User: How does a nanobody grip a helical surface where small nonpolar side chains lie among charged ones? The target is a helix-turn-helix transcriptional regulator from Xanthomonadaceae.

Target sequence: MPAPQPTPTALGHRLRAARVAKGWTQAQLGEMLMGVDDSNTTAPRISRYERGMHKPDLETIEKLAELLDLPAAYFLAASDVVAEAILLLSQLDARRQKEALGLIKRLMDAS

Starting nanobody: QVQLQESGGGLVQPGGSLRLSCAASGTIYSFSVMGWYRQAPGKERELVASIILPFKTHYAESVEGRFTISRDNVKNTLYLQMNSLKPEDTAMYYCRDIYSESWGQGTQVTVSS

Computed backbone of the complex, before any changes:
Amino acid sequence: MPAPQPTPTALGHRLRAARVAKGWTQAQLGEMLMGVDDSNTTAPRISRYERGMHKPDLETIEKLAELLDLPAAYFLAASDVVAEAILLLSQLDARRQKEALGLIKRLMDAS
Amino acid sequence: QVQLQESGGGLVQPGGSLRLSCAASGTIYSFSVMGWYRQAPGKERELVASIILPFKTHYAESVEGRFTISRDNVKNTLYLQMNSLKPEDTAMYYCRDIYSESWGQGTQVTVSS
Repeated sequence: MPAPQPTPTALGHRLRAARVAKGWTQAQLGEMLMGVDDSNTTAPRISRYERGMHKPDLETIEKLAELLDLPAAYFLAASDVVAEAILLLSQLDARRQKEALGLIKRLMDAS
Repeated sequence: QVQLQESGGGLVQPGGSLRLSCAASGTIYSFSVMGWYRQAPGKERELVASIILPFKTHYAESVEGRFTISRDNVKNTLYLQMNSLKPEDTAMYYCRDIYSESWGQGTQVTVSS
């Protein structure tokens, strides 16, 4: 008896994309997250996060971000545009971050 | 919706090089996580290389040191530079927007003497 598929969350989409880009299976990421080698437990947990069936708590999000080597804020961002901005800013030094902020402020003032 | 169009495949001798291109159209913000995959006859499609904006790259062990993924942000084009090609690199190569899970049509690479 089929169950309806929930709509993936933005966090779930970003988690899946980051994991796939690393070349990792759900079981592999789950094993790293949980510290156990049991694919019958670890893979379904990651699958549920990715599909938006369960929401990871903040500590879990921080550990996932560390494992995937991405800012936790990327996973939490309100929109895909903001998530991408977080990635770009995180790669800039402090001087260029300040310059980028200045450019954004100019957009806010322009008409 | 992202539209992807690959080019640059062909026939090459072992030890040769090819550069694959993937032209992307649509919203540029959708290109934050991109990859190249390949599928040899009778095998499953496998990840070859990936890039998360702008510098986080990953390579399959079988191609590391020989292949380089890169992106031209001005042209919204993804590249795969393939050097020191081997017969086992023979496959259909696909560009993928991993975030949106969109695929290109593929470009054939054949490495034979």

Reply: It has to cover the nonpolar parts while accommodating the charges around them. Every structure and binding outcome here is computed, not measured. Numbering runs sequentially along each chain, with no antibody scheme.

At the start, the binder's CDR2 lies against target Ala18, Ala21 and Leu70, while CDR3 covers Ala17 and Val20 and reaches His13, Arg14 and Asp80. CDR1 touches Ala17 and Val81. This design is the first incumbent, meaning the best so far.

User: How does Tyr29 to Glu, in CDR1, stack up against the incumbent?

Reply: Roughly level in predicted binding, so the incumbent stays. The tyrosine rests on target Val81, whereas the glutamate only grazes target Asp80. That ring contact seems dispensable.

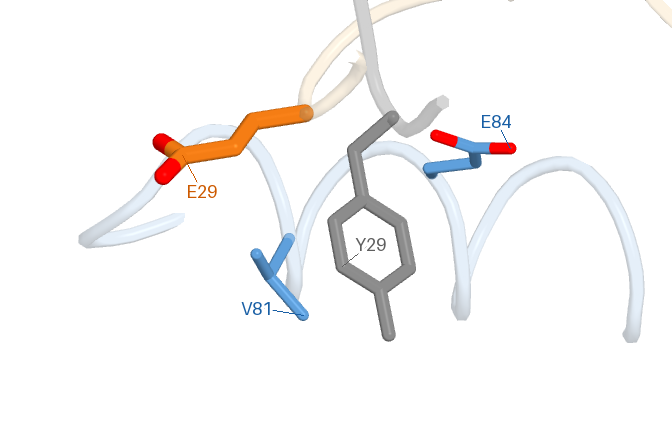
Tyr29 to Glu near target Val81 and Glu84, with the old side chain gray, the new one orange and target residues blue. Dashes in these pictures mark polar contacts in a single prediction; the text follows the consensus of the predictions, so the two can differ.

User: True or false: Tyr29 to Asn, with Phe55 to Arg in CDR2, would outperform the incumbent.

Reply: True, the pair is predicted to outperform it and becomes the incumbent. Asn29 leans on target Asp80 in place of Val81, and Arg55, like the phenylalanine, just brushes target Gln91. Binder Arg96 also no longer sits close to target Arg16, which may ease repulsion. Neither edit can be credited alone.

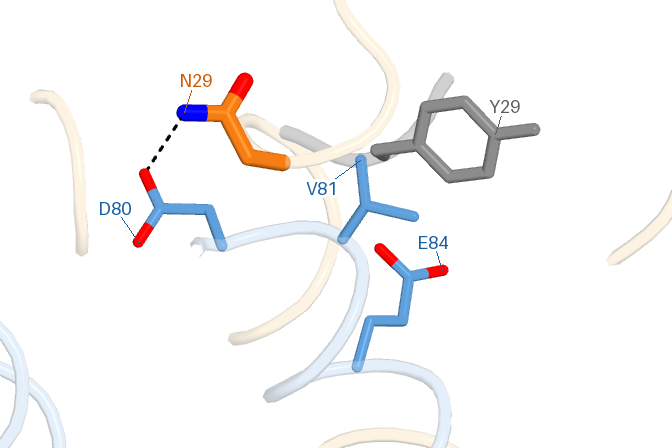
Tyr29 to Asn, with target Asp80, Val81 and Glu84.

User: Suppose Lys56 to Asn, in CDR2, were present. Would this be a poorer binder?

Reply: No, a better one by prediction, and the edit is carried forward. The lysine lies against target Asp69 and Leu70 and forms a salt bridge with Asp69. Asparagine gives these up, keeps the hydrogen bond to the Asp69 backbone and adds one to target Lys22. A short amide that both donates and accepts hydrogen bonds may suit this loop better than an exposed ion pair. Binder Asn29 also shifts from Asp80 to Val81.

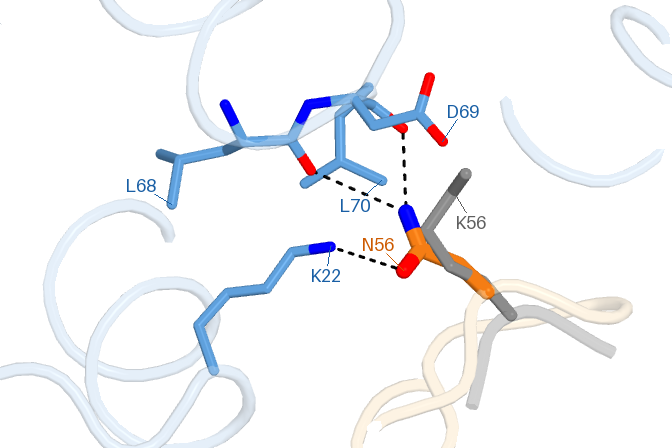
Lys56 to Asn, with target Lys22, Leu68, Asp69 and Leu70.

User: Is the binder improved by Ile52 to Thr in CDR2 plus Tyr99 to Glu in CDR3?

Reply: It appears not; modelled binding worsens sharply. Ile52 covers target Ala18, Ala21 and Leu70, but threonine reaches only Leu70. Tyr99 spreads over target His13, Arg14, Ala17 and Asp80 and hydrogen-bonds to Asp80, while glutamate keeps only Ala17 and bonds to target Tyr74. Binder Asn29 and Leu53 lose contacts too. Both edits strip away nonpolar surface, a likely cause, though their shares are unknown.

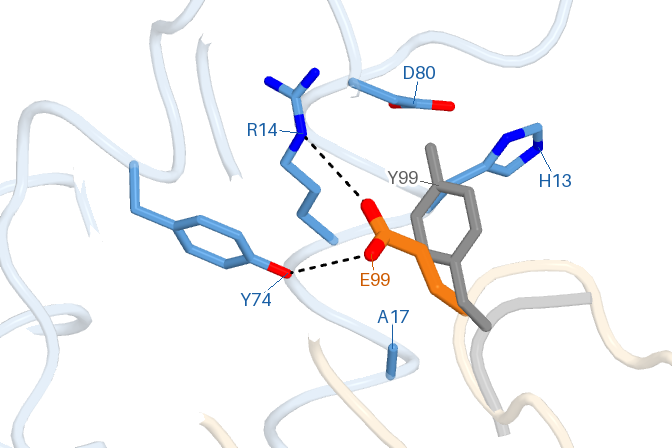
Tyr99 to Glu, with target His13, Arg14, Ala17, Tyr74 and Asp80.

User: Should His58 to Asn, in CDR2, go into an affinity-maturation round?

Reply: It is optional; predicted binding seems unaffected, and the incumbent keeps histidine. Both side chains rest against target Lys22 and hydrogen-bond to its backbone, so an amide can apparently do the ring's job.

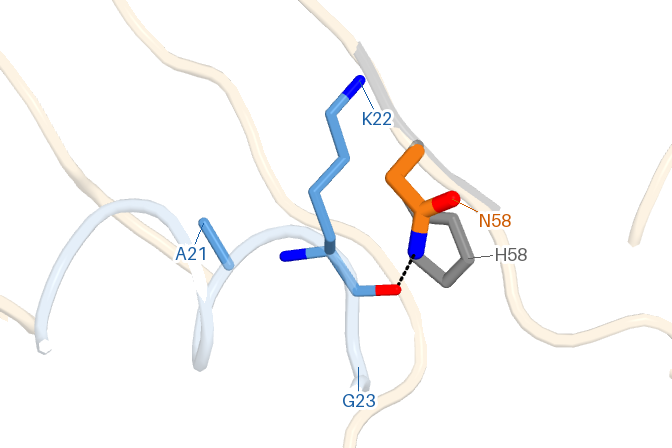
His58 to Asn, with target Ala21, Lys22 and Gly23.

User: Where does Ser50 to Leu in CDR2, combined with Tyr99 to His, rank against the incumbent?

Reply: Far behind it in the predictions. Ser50 sits against target Ala21 and hydrogen-bonds to its backbone, a bond leucine's side chain cannot make. The nanobody docks differently, with Leu50 on target Met32 and His99 leaving the tyrosine's site to skim target Gly23, Trp24 and Gln28. Either edit could be responsible.

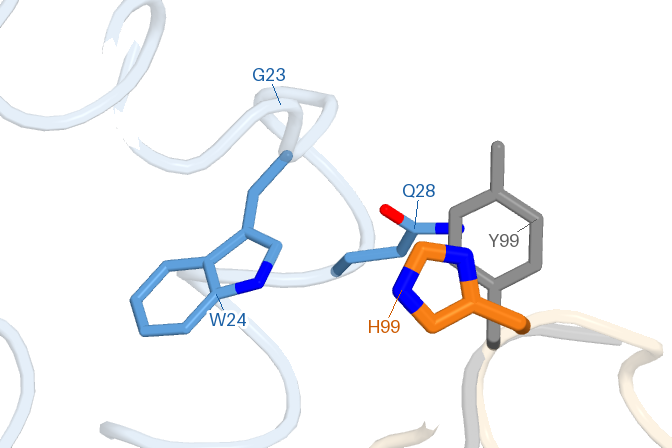
Tyr99 to His, with the old binder overlaid on the new pose and target Gly23, Trp24 and Gln28 drawn.

User: True or false: Ser30 to Gln, in CDR1, would beat the incumbent.

Reply: False, the two are expected to tie, so serine stays. It has only glancing contact with target Asp80 and Glu84, and the longer glutamine merely brushes Glu84.

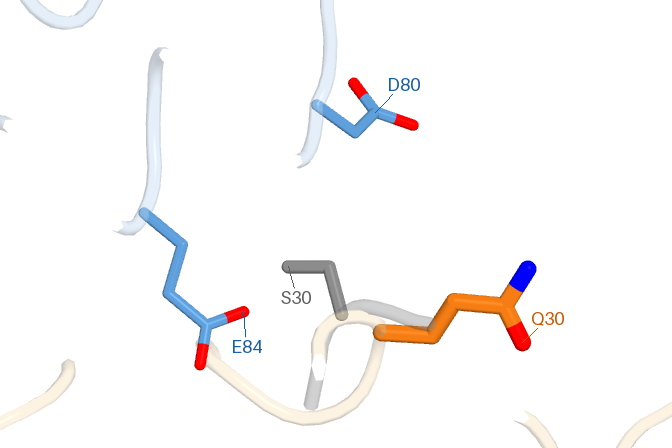
Ser30 to Gln, with target Asp80 and Glu84.

User: Suppose CDR2 carried Ser50 to Gly and Leu53 to Trp. Would binding suffer?

Reply: Yes, the model makes this a poorer binder. Glycine loses the hydrogen bond to target Ala21 and hardly touches it. Leu53 lies on target Glu84 and Leu87, whereas tryptophan moves to Leu88. Elsewhere, binder Ser32 gains a hydrogen bond to Glu84, Ile52 reaches Leu87 and Asn29 leaves Val81. The missing hydroxyl, the bulky ring or both may outweigh those gains.

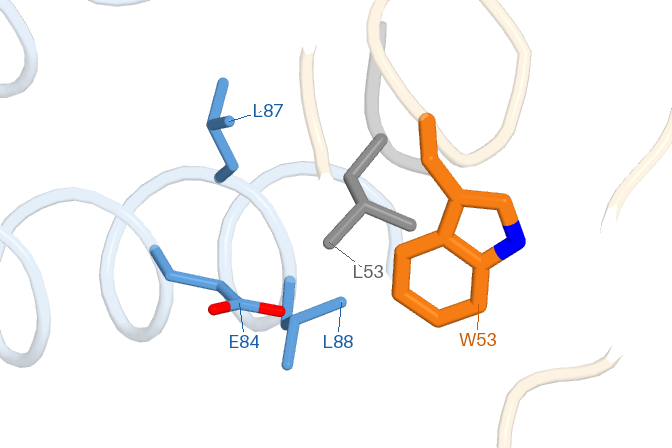
Leu53 to Trp, with target Glu84, Leu87 and Leu88.

User: Is the binder improved by Leu53 to Thr?

Reply: It appears so in the predictions, and this design becomes the incumbent. Threonine trades leucine's contact with target Glu84 for Gln91 and keeps Leu87. Binder Ile52 now reaches Leu87 too, while Asn29 comes off Val81. A compact, branched side chain may let CDR2 settle more snugly against this helix.

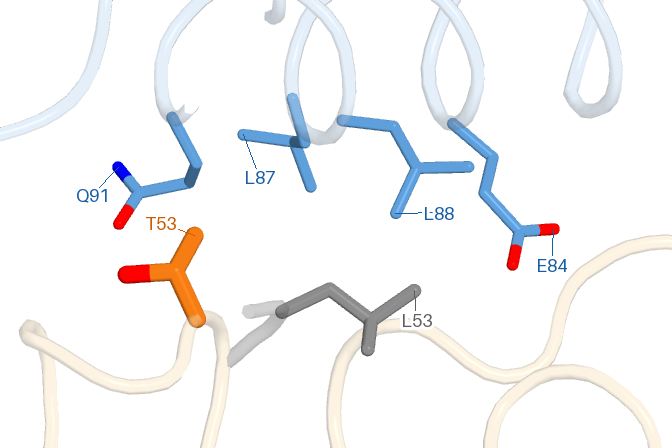
Leu53 to Thr, with target Glu84, Leu87, Leu88 and Gln91.

User: Does Ser30 to Asn belong in a maturation round?

Reply: It is optional, with no evident effect on computed binding, and is not adopted. Like serine, asparagine only skirts target Asp80 and Glu84. This position seems too peripheral for such polar swaps to matter.

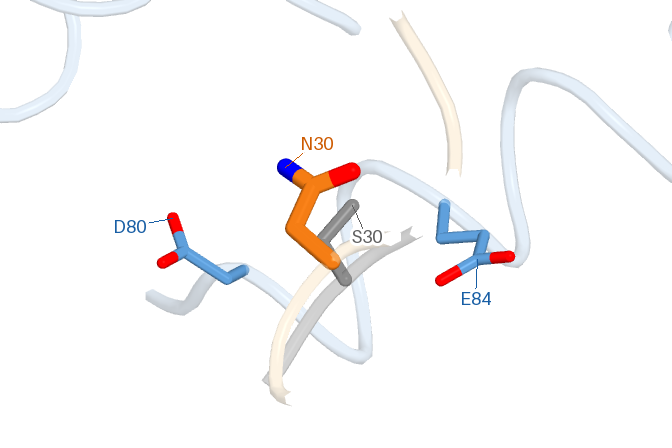
Ser30 to Asn, with target Asp80 and Glu84.

User: How does Ser50 to Trp compare with the incumbent?

Reply: It falls far behind in predicted binding. No reliable docked arrangement emerges, so there are no new contacts to interpret. Serine fits closely against target Ala21 and bonds to its backbone, and an indole probably cannot fit that space.

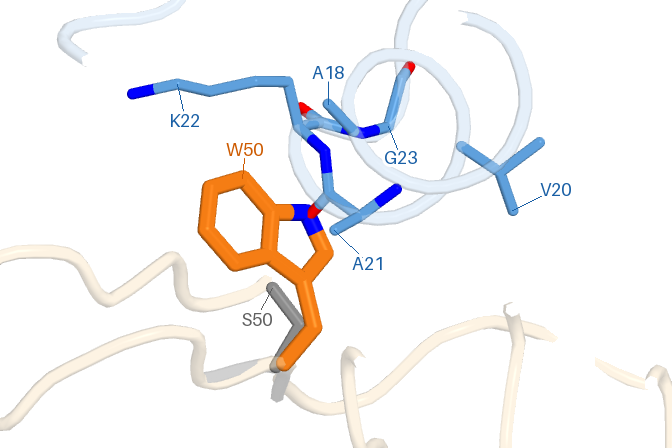
Ser50 to Trp, overlaid on the earlier design's pose, with target Ala18, Val20, Ala21, Lys22 and Gly23.

User: True or false: Asn29 to Gly with Phe31 to Leu, both in CDR1, would outperform the incumbent.

Reply: False, the models put them level, and the incumbent stands. Asn29 rests on target Asp80, while glycine has no consistent contact. Leu31, like phenylalanine, only grazes target Glu84. These contacts appear to contribute little.

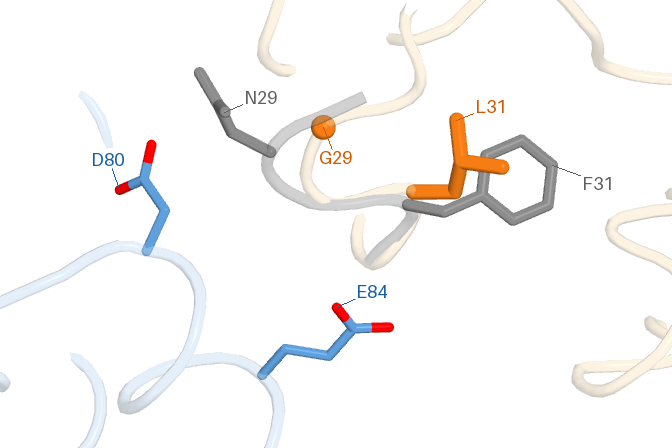
Asn29 to Gly and Phe31 to Leu, with target Asp80 and Glu84.

User: Suppose Ser50 to Lys were present. Would the nanobody bind less well?

Reply: Yes, much less well by prediction. The modelling finds no dependable pose to replace the one in which serine bonds to target Ala21. Lysine is flexible, but it would presumably force a long, charged side chain into a tight spot. As with tryptophan, one edit at this position is enough to unsettle the modelled complex.

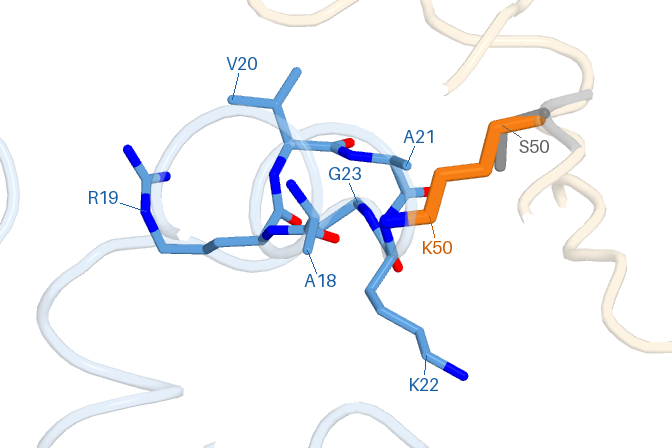
Ser50 to Lys, overlaid on the earlier design's pose, with target Ala18 through Gly23.

User: Is the design improved by Phe31 to Lys together with Thr53 to Ser?

Reply: It appears not; predicted binding drops steeply. Phe31's light touch on target Glu84 and Thr53's packing on target Leu87 and Gln91 both vanish, and neither replacement finds a stable partner. The pose shifts, pulling binder Ile52 off Leu87, Pro54 off Gln91 and Asn56 from its hydrogen bond to the target Leu68 backbone. Threonine's methyl group may matter, but the new charge in CDR1 could also be the cause.

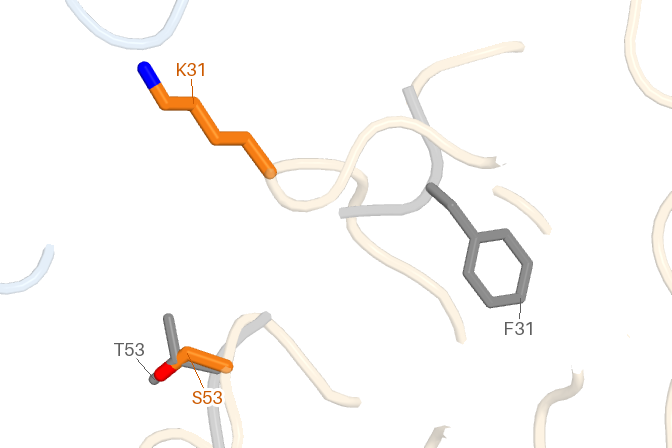
Thr53 to Ser and Phe31 to Lys, with the old binder overlaid on the new pose and no target residue near enough to draw.

User: Should Thr53 to Arg plus Arg55 to Lys go into a maturation round?

Reply: No; the pair seems to undermine predicted binding. Arg53 forms a salt bridge with target Glu84 and lies against Leu88, but gives up threonine's contacts with Leu87 and Gln91. In the incumbent, Arg55 hydrogen-bonds to both the side chain and backbone of Gln91, which lysine scarcely reaches. The new ion pair apparently fails to repay the combined losses.

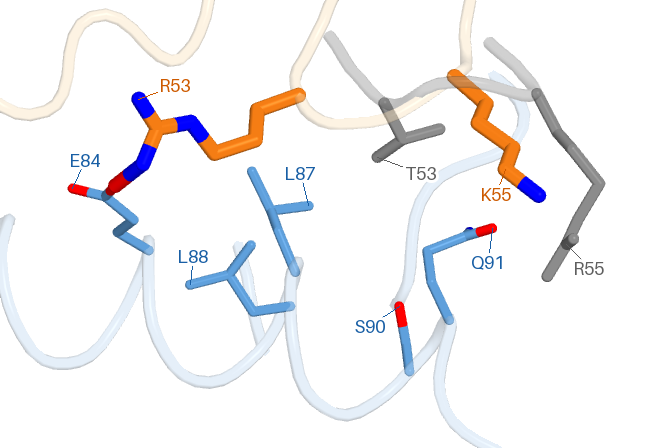
Thr53 to Arg and Arg55 to Lys, with target Glu84, Leu87, Leu88, Ser90 and Gln91.

User: How does Tyr99 to Phe stack up against the incumbent?

Reply: About level in modelled binding, so tyrosine stays. Phenylalanine covers the same target residues, His13, Arg14, Ala17 and Asp80. The hydrogen bond to Asp80 disappears, and a backbone hydrogen bond to His13 appears. This suggests that the ring matters more than its hydroxyl.

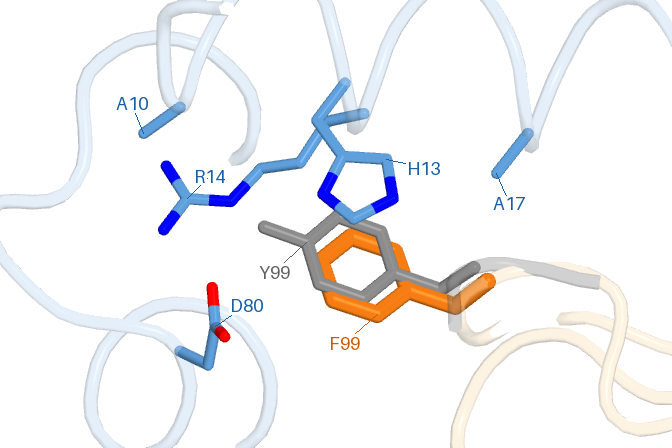
Tyr99 to Phe, with target Ala10, His13, Arg14, Ala17 and Asp80.

User: Which design is best overall?

Reply: The one carrying Tyr29 to Asn, Leu53 to Thr, Phe55 to Arg and Lys56 to Asn. It is predicted to bind far better than the starting nanobody, with a confidently modelled interface.

Final sequence: QVQLQESGGGLVQPGGSLRLSCAASGTINSFSVMGWYRQAPGKERELVASIITPRNTHYAESVEGRFTISRDNVKNTLYLQMNSLKPEDTAMYYCRDIYSESWGQGTQVTVSS

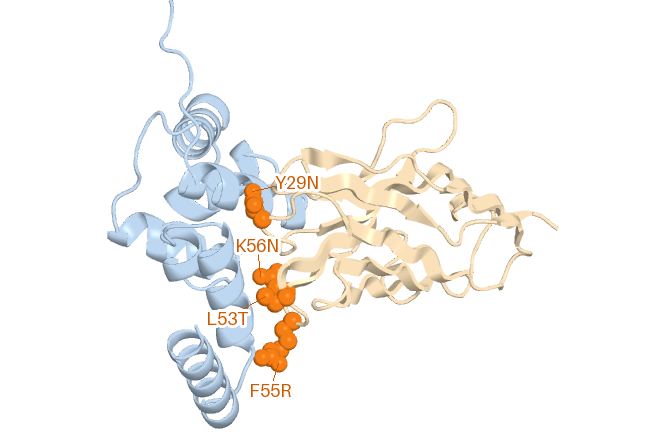
The whole final complex, with the target pale blue, the binder pale orange and side chains that differ from the start as orange spheres.

User: What does this target want from a binder?

Reply: The predictions favor close nonpolar packing on target Ala17, Ala18, Val20, Ala21, Leu70 and Leu87, edged by hydrogen bonds. Binder Val33, Ile52 and Ile98 supply much of that packing, and Glu101 pairs with target Arg16, though none of these is tested by a single edit.

On the binder, the models favor small serine at 50, bonded to the target Ala21 backbone, and tyrosine or phenylalanine at 99. They prefer threonine to leucine at 53 and asparagine to lysine at 56. Histidine or asparagine serves at 58, and arginine at 55 can hydrogen-bond to target Gln91, although its own contribution is not isolated. Positions 29 and 30 tolerate several replacements.

Above all, the predictions argue against long or bulky side chains at 50. On the less certain evidence of paired edits, they also discourage threonine at 52, glutamate or histidine at 99, and tryptophan, arginine or serine at 53. They give no reason to chase a salt bridge at the expense of a close fit.